# Changes to a minibinder against a GNAT superfamily N-acetyltransferase

The target was a GNAT superfamily N-acetyltransferase from Actinomycetes.

Target sequence: MKSVKIRPAHPADASAVNELLDQLGYPQVGRAVTANRIRSWAEDPSGAAYVAEAGDNLLGVIAVHVCPFFERDGSWGRIVALVVSDRARGRGVGSRLVAAAESFAATRGCLRMEVTSADRRLDAHEFYRRRGYIDQAGRSSRFLRDLPDVDDHQDQLLPAR

Starting binder: MKMFAKIKRKEDYIHVSVLFEREKGSFVIENDFKTEKDVQAFIAHLAEVAPELENADDDDDLRHLNQ

Structure prediction before any mutation:
Amino acid sequence: MKSVKIRPAHPADASAVNELLDQLGYPQVGRAVTANRIRSWAEDPSGAAYVAEAGDNLLGVIAVHVCPFFERDGSWGRIVALVVSDRARGRGVGSRLVAAAESFAATRGCLRMEVTSADRRLDAHEFYRRRGYIDQAGRSSRFLRDLPDVDDHQDQLLPAR
Amino acid sequence: MKMFAKIKRKEDYIHVSVLFEREKGSFVIENDFKTEKDVQAFIAHLAEVAPELENADDDDDLRHLNQ
């Protein structure tokens, strides 16, 4: 069995990352789009993405971003994606990916980490609890709003006066 | 569990590789940083959480973590 390495994601990982995201329920359009996202993530000093690999196979991916607090000194880190392959059971891949992301956040002066997980993902909730994350249910709410896509109106003709 | 850090300086960044050796097998966590300060903070945090990683194989039920 090949040992696991956690390392920064690279644009060449795009095809394997697409397979992982598809398992999460986010099918991707193509390799080039994903490669550009990975590159943009790597170039952002407030973000990082890491992959878990064993030999030529990717076993998982994590992405983290850091935001400063407005109301006090310091920052917080947000895990924006974490996927572990179905084939990676019993190898601690999730915990090691989280450790890499948290260690990056520490280099950015983060005092707090956060993540959201769908209510139906009880296994993910237990995973985060075991890593010291505290469930915020009943203490705060998450509100979402879809913003209008102004580009959808580019084909409309304006009335002449 | 034992930790070993290797540091390689490149033209535009510092590569750090941390090997975790344990009885049940080894794993590596790598990263790239621009400054020595960041390298040291990265290593320090990994050392702090190393006990959590020693038994992490117990977390093998987590296959799909929806964000």
């Amino acid at each position: 069995m090949k040992s696991v390495k956690i390392r920064p994601a690279h644009p060449a990982d795009a095809s394997a990352v697409n397979e992982l995201l598809d398992q999460l329920g986010y099918p991707q359009v193509g390799r080039a789009v994903t490669a550009n996202r990975i590159r943009s993530w790597a170039e952002d000093p407030s973000g990082a993405a890491y992959v878990a690999e064993a030999g030529d196979n990717l076993l998982g991916v994590i992405a983290v971003h850091v935001c400063p607090f407005f109301e006090r000194d310091g920052s917080w880190g947000r895990i924006v994606a974490l996927v572990v392959s179905d084939r990676a059971r019993g190898r601690g891949v999730g915990s090691r990916l989280v450790a890499a992301a948290e260690s990056f956040a520490a280099t950015r002066g983060c005092l707090r980490m956060e993540v959201t997980s769908a209510d139906r993902r009880l296994d993910a909730h237990e995973f985060y609890r075991r890593r010291g994350y505290i469930d915020q249910a009943g203490r705060s709410s998450r509100f979402l709003r879809d913003l209008p896509d102004v580009d959808d109106h580019q084909d409309q003709l304006l009335p002449a006066r | 569990m034992k930790m070993f850090a290797k540091i390689k300086r490149k033209e535009d960044y510092i590569h750090v590789s941390v090997l975790f050796e344990r009885e049940k097998g080894s794993f590596v966590i790598e990263n790239d940083f621009k400054t020595e300060k960041d390298v040291q903070a990265f290593i320090a945090h990994l050392a702090e959480v190393a006990p959590e990683l020693e038994n992490a194989d117990d977390d093998d039920d987590l296959r799909h973590l929806n964000q």

All structures and outcomes here came from computer prediction, and none was measured in the lab.

## Phe33→Asn

Phe33, on the binder's third strand, rested against Thr107 in a target helix. With asparagine there, the predicted effect was strongly negative, and the starting design remained the running best. The variant could not be placed reliably on the target, suggesting that a small polar amide was a poor substitute for nonpolar packing at this spot.

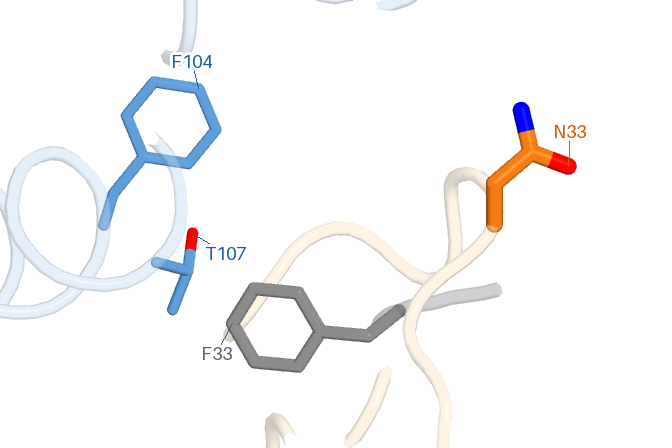
Phe33→Asn overlaid on the earlier pose near target Phe104 and Thr107, with the old side chain gray, the new one orange and target residues blue. Here and below, any dashes link polar atoms that lie close in one sampled model; the text follows the consensus of the predictions, so the two can differ.

## Arg63→Asn

Arg63, late in the binder's helix, lay against target Arg89, bringing like charges together. The predicted effect of asparagine was neutral, and the change was not kept. Asn63 touched target Val84, while binder Asp59 lost its salt bridge to target Arg130. That loss may have offset any relief from repulsion.

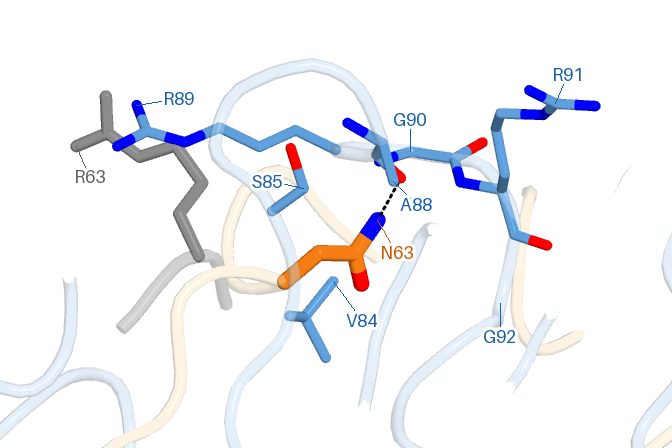
Arg63→Asn, with target Val84, Arg89 and nearby residues.

## Leu65→Val

Near the end of the binder's helix, Leu65 nestled against target Leu82, Ala124 and Phe127. Shortening it to valine made little predicted difference, so leucine stayed. Val65 only grazed target Leu24 and Leu82. Its neighbors may have compensated: binder Asp61 gained a salt bridge to target Arg89, and binder Leu62 traded target Asp123 for Leu82.

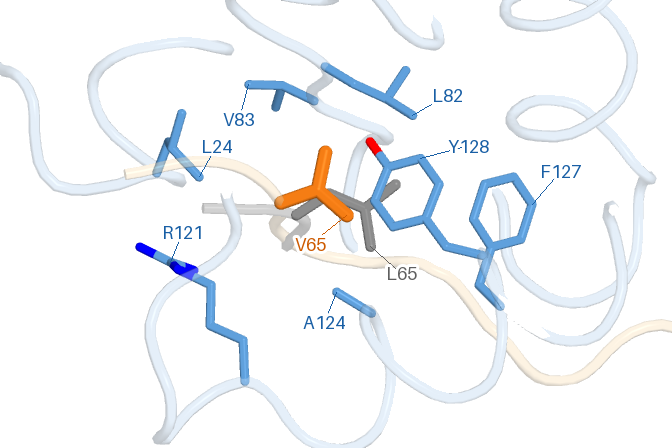
Leu65→Val, with target residues including Leu24, Leu82, Ala124 and Phe127.

## Phe42→Leu

Phe42 extended from the binder's helix onto Ser103 in a target helix. Leucine had a strongly negative predicted effect and was discarded. No dependable binding arrangement emerged. Since leucine is also hydrophobic, the size or flat shape of the ring probably mattered.

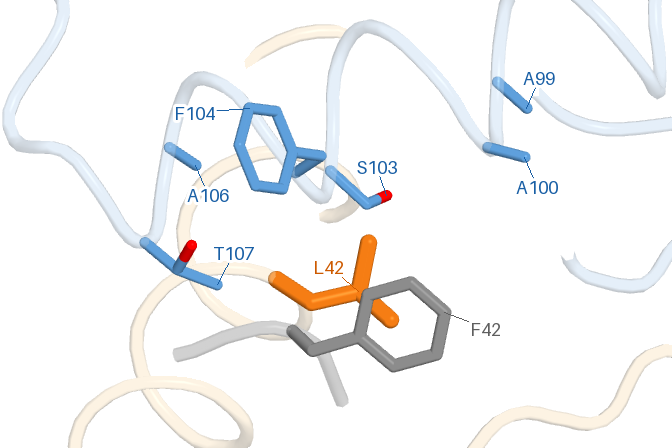
Phe42→Leu overlaid on the earlier pose, near target Ser103, Phe104 and Thr107.

## Glu30→Pro

Glu30, on the binder's third strand, touched target Lys5 and Arg7, formed a salt bridge with that lysine, and shared a backbone hydrogen bond with target Ile6. For proline, the predicted effect was strongly negative, and the running best stood.

The variant's position on the target became uncertain. Proline lacks a backbone amide hydrogen and fits poorly within strands, so it likely disrupted strand pairing between the proteins, besides removing the charge.

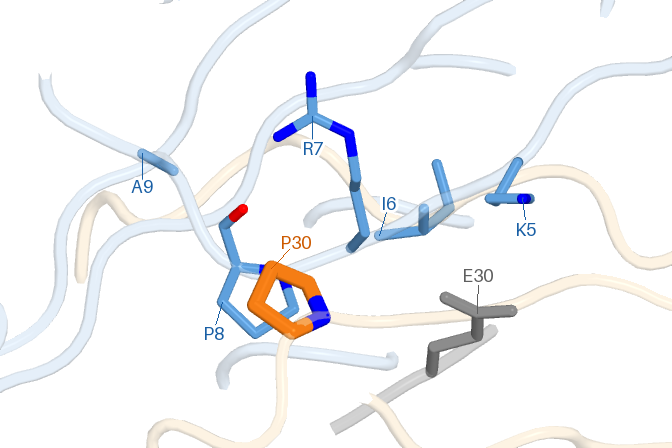
Glu30→Pro overlaid on the earlier pose, beside target Lys5 through Ala9.

## Leu62→Lys

Leu62, in the binder's helix, contacted target Asp123 and Phe127. Lysine gave a positive predicted effect, and this variant became the running best. Lys62 stayed against target Asp123 but no longer rested on Phe127. A positive charge may have suited that acidic neighbor, although no salt bridge appeared and the contacts alone did not explain the gain.

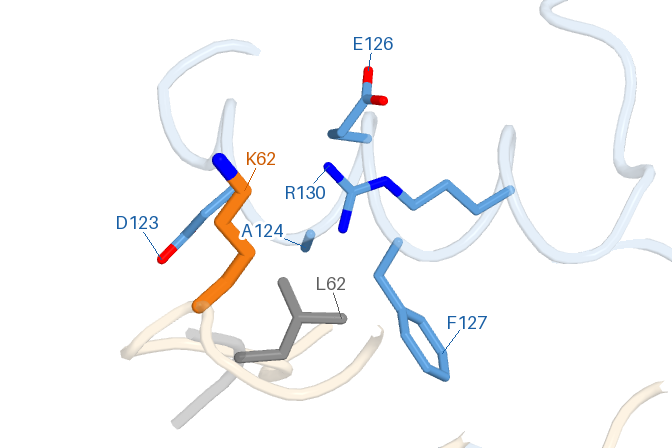
Leu62→Lys, with target Asp123, Glu126, Phe127 and their neighbors.

## Leu53→Arg

From the binder's helix, Leu53 lay across Ser95, Arg96 and Ala99 of a target helix. The predicted effect of arginine was strongly negative, so leucine was retained.

Arg53 reached instead to target Arg131 and formed a salt bridge with target Glu102, while binder Glu52 lost its own bridge to that Arg131. The new ion pair apparently could not repay the lost bridge and leucine's close packing.

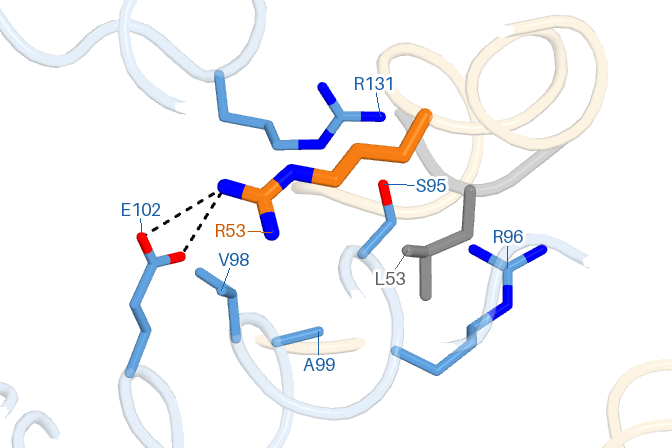
Leu53→Arg, with target residues including Ser95, Arg96, Ala99, Glu102 and Arg131.

## Phe33→Leu

The binder's strand residue Phe33, which leaned on target Thr107, was next changed to leucine. The predicted effect was positive, and Leu33 joined Lys62 in the running best.

Leu33 itself only brushed target Thr107. Elsewhere, binder His45 switched its hydrogen bond from target Ser103 to Glu102, and binder Asp60 met target Phe127. Taken with the asparagine variant, this suggested that position 33 needed nonpolar character but no ring, and that a smaller side chain might let the nearby helix settle differently.

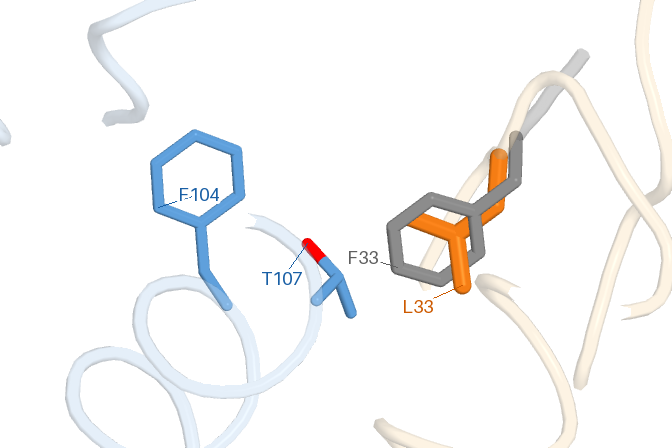
Phe33→Leu, with target Phe104 and Thr107.

## Phe42→Val, Glu52→Arg and Ala56→Ile

These changes all lay in the binder's helix. Phe42 sat against target Ser103 and Thr107, Glu52 lightly touched target Arg131, and Ala56 skimmed target Gly92 and Ser95. Together they had a negative predicted effect, and none was kept.

Val42 held target Ser103 but lost Thr107, Arg52 lay against target Arg131, and Ile56 made only faint contacts. Binder Asp38 also lost its salt bridge to target Arg108. Removing the ring or pairing like charges could have been costly, but the contributions could not be separated.

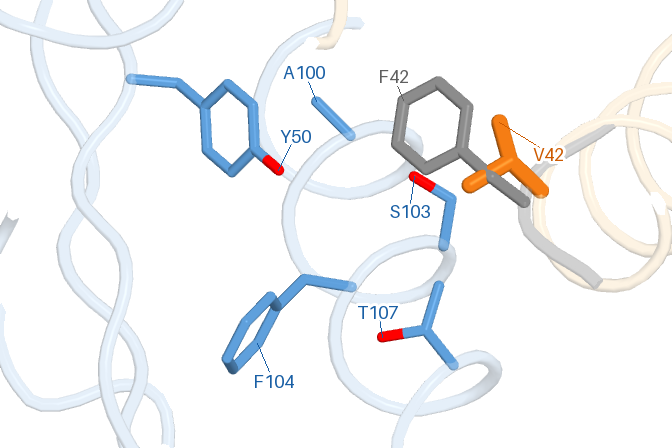
Phe42→Val, with target residues including Ser103, Phe104 and Thr107.

## Asn31→Met

Asn31, on the binder's third strand, lay against target Tyr50 and hydrogen-bonded to it. Methionine produced a strongly negative predicted effect, leaving the running best unchanged. The prediction offered no trustworthy placement for this variant. The longer, nonpolar side chain probably could neither replace the hydrogen bond nor fit the same space.

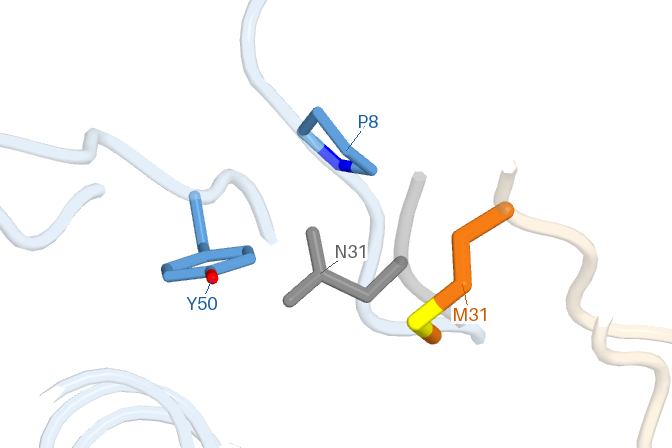
Asn31→Met overlaid on the earlier pose, near target Pro8 and Tyr50.

## Asp32→Asn, Arg63→Phe and His64→Lys

On the binder's third strand, Asp32 grazed target Pro8. In its helix, Arg63 touched target Asp123 and formed a salt bridge with Glu126, while His64 brushed target Val84, Arg89, Asp123 and Ala124. The combined predicted effect was neutral, and the variant was set aside.

Asn32 still grazed target Pro8, and Phe63 kept arginine's neighbors without the salt bridge. Lys64 hydrogen-bonded to the backbone of target Gln23, and binder Asn66 met target Arg121. Either gains balanced losses or these contacts counted for little.

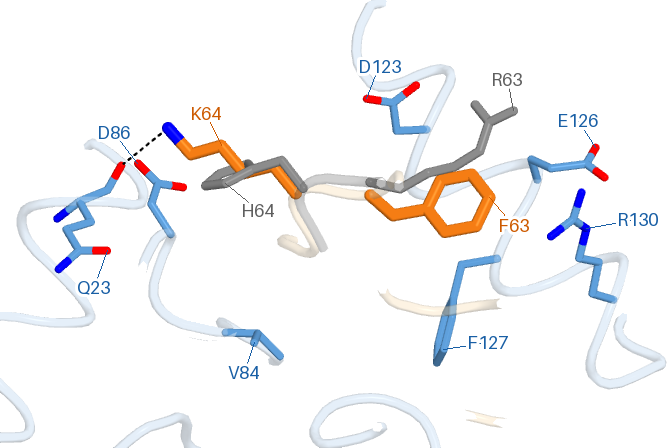
Arg63→Phe and His64→Lys, with target residues including Gln23, Asp123 and Glu126.

## Ser26→Asp

Ser26, in a binder loop, made only glancing contact with target Ser3 and Val4. Aspartate left predicted binding about the same and was not adopted from this variant. Asp26 touched the same residues just as lightly, probably giving its charge little to interact with.

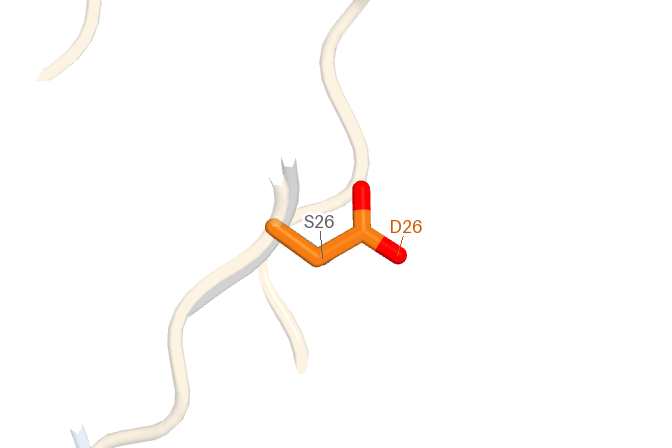
Ser26→Asp, with no target residue close enough to be drawn.

## Arg9→Lys

Arg9, on the binder's first strand, had no consistent contact with the target. The predicted effect of lysine was neutral, so arginine stayed. Lys9 also found no steady partner, although binder Asp60 lost contact with target Phe127. Preserving the charge away from the interface presumably disturbed little of importance.

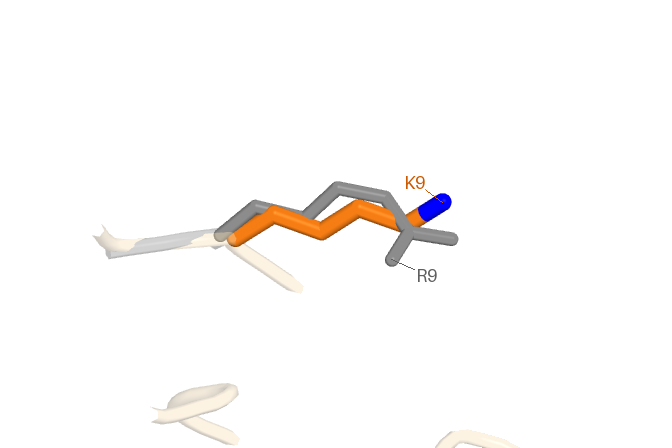
Arg9→Lys, with no target residue near enough to show.

## Ser26→Asp, Asn31→Ser and Asp57→Leu

The binder's loop residue Ser26 skimmed target Ser3 and Val4, and its strand residue Asn31 hydrogen-bonded to target Tyr50. In its helix, Asp57 touched target Arg91 and formed a salt bridge with Arg96. The predicted effect was positive, and all three changes entered the running best.

The binder shifted on the target. Asp26 remained peripheral, Ser31 preserved the bond to target Tyr50, and Leu57 settled against target Gly92 and Arg96. Binder Leu33 and Phe42 gained packing against target Thr107 and Phe104, respectively, and binder Asp60 hydrogen-bonded to the backbone of target Gly92. Losses included the bond from binder His45 to target Glu102.

Leucine may have suited the nonpolar stem of target Arg96. Asp26 had been neutral alone, but no single change could be credited.

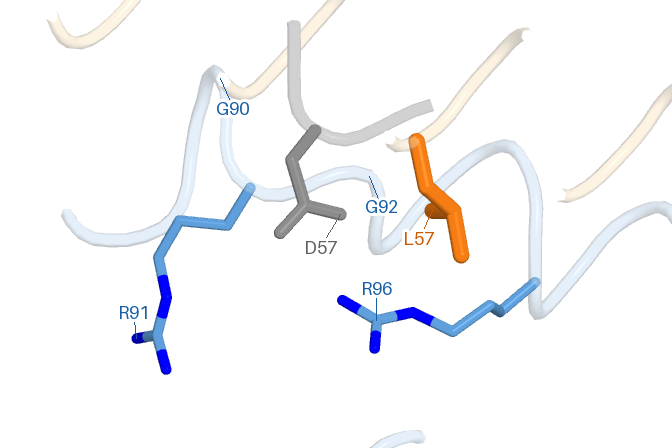
Asp57→Leu, with target Gly90, Arg91, Gly92 and Arg96.

## Phe42→Ile

In the binder's helix, Phe42 now contacted target Ser103, Phe104 and Thr107. With isoleucine the predicted effect was negative, and phenylalanine was retained.

Ile42 kept target Ser103 and Thr107 but lost Phe104, and binder Ser31 came away from target Tyr50. As in the leucine and valine variants, a smaller aliphatic side chain seemed unable to fill the ring's place.

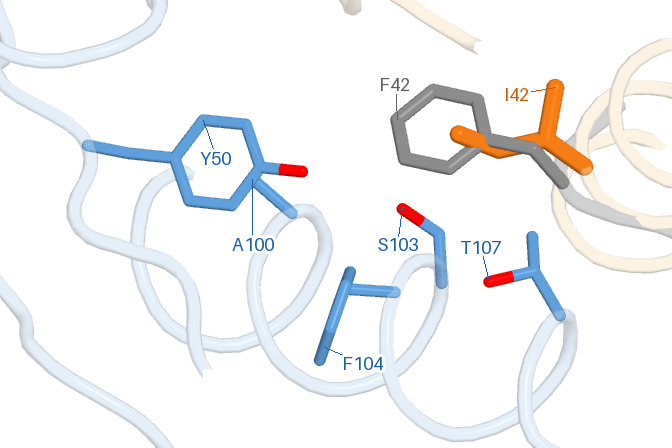
Phe42→Ile, with target Tyr50, Ala100, Ser103, Phe104 and Thr107.

## Asp59→Glu

Asp59, in the binder's helix, formed a salt bridge with target Arg130. Lengthening it to glutamate had no appreciable predicted effect, and the change was not kept. Glu59 made the same bridge, suggesting that the flexible arginine could accommodate either acid.

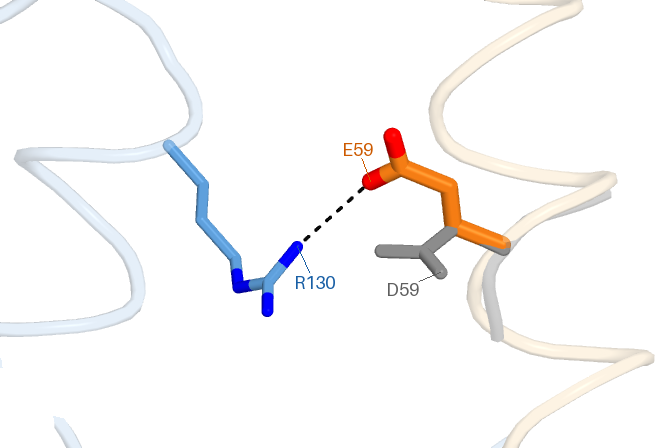
Asp59→Glu, with target Arg130.

## The overall best design

The best design carried Ser26→Asp, Asn31→Ser, Phe33→Leu, Asp57→Leu and Leu62→Lys. Its predicted binding was far better than that of the starting binder, and its interface was modelled with confidence.

Final binder: MKMFAKIKRKEDYIHVSVLFEREKGDFVIESDLKTEKDVQAFIAHLAEVAPELENALDDDDKRHLNQ

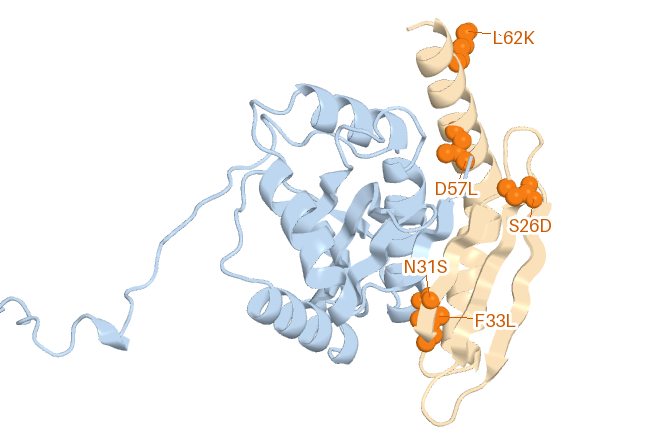
The whole final complex, with the target pale blue, the binder pale orange and side chains that differ from the start as orange spheres.

## What this target wants from a binder

The predictions favored a binder strand paired with the target's strand, through backbone hydrogen bonds from binder Val28 and Glu30 to target Val4 and Ile6. Further along the binder, they favored a small hydrogen-bonding side chain at position 31, facing target Tyr50, and a nonpolar one at 33, where leucine outperformed phenylalanine.

On the binder's helix, they favored phenylalanine at 42 and leucine at 53, both against the target helix spanning Ser95 to Arg108. Lysine was preferred to leucine at binder position 62, whereas Leu57 was supported only in combination. Either acid served at 59, and the changes tried at 9, 26 and 63 to 65 showed no clear benefit of their own.

The predictions argued against proline in the binder's pairing strand, methionine at 31, asparagine at 33, smaller aliphatic residues at 42 and arginine at 53, even though that arginine brought a new salt bridge.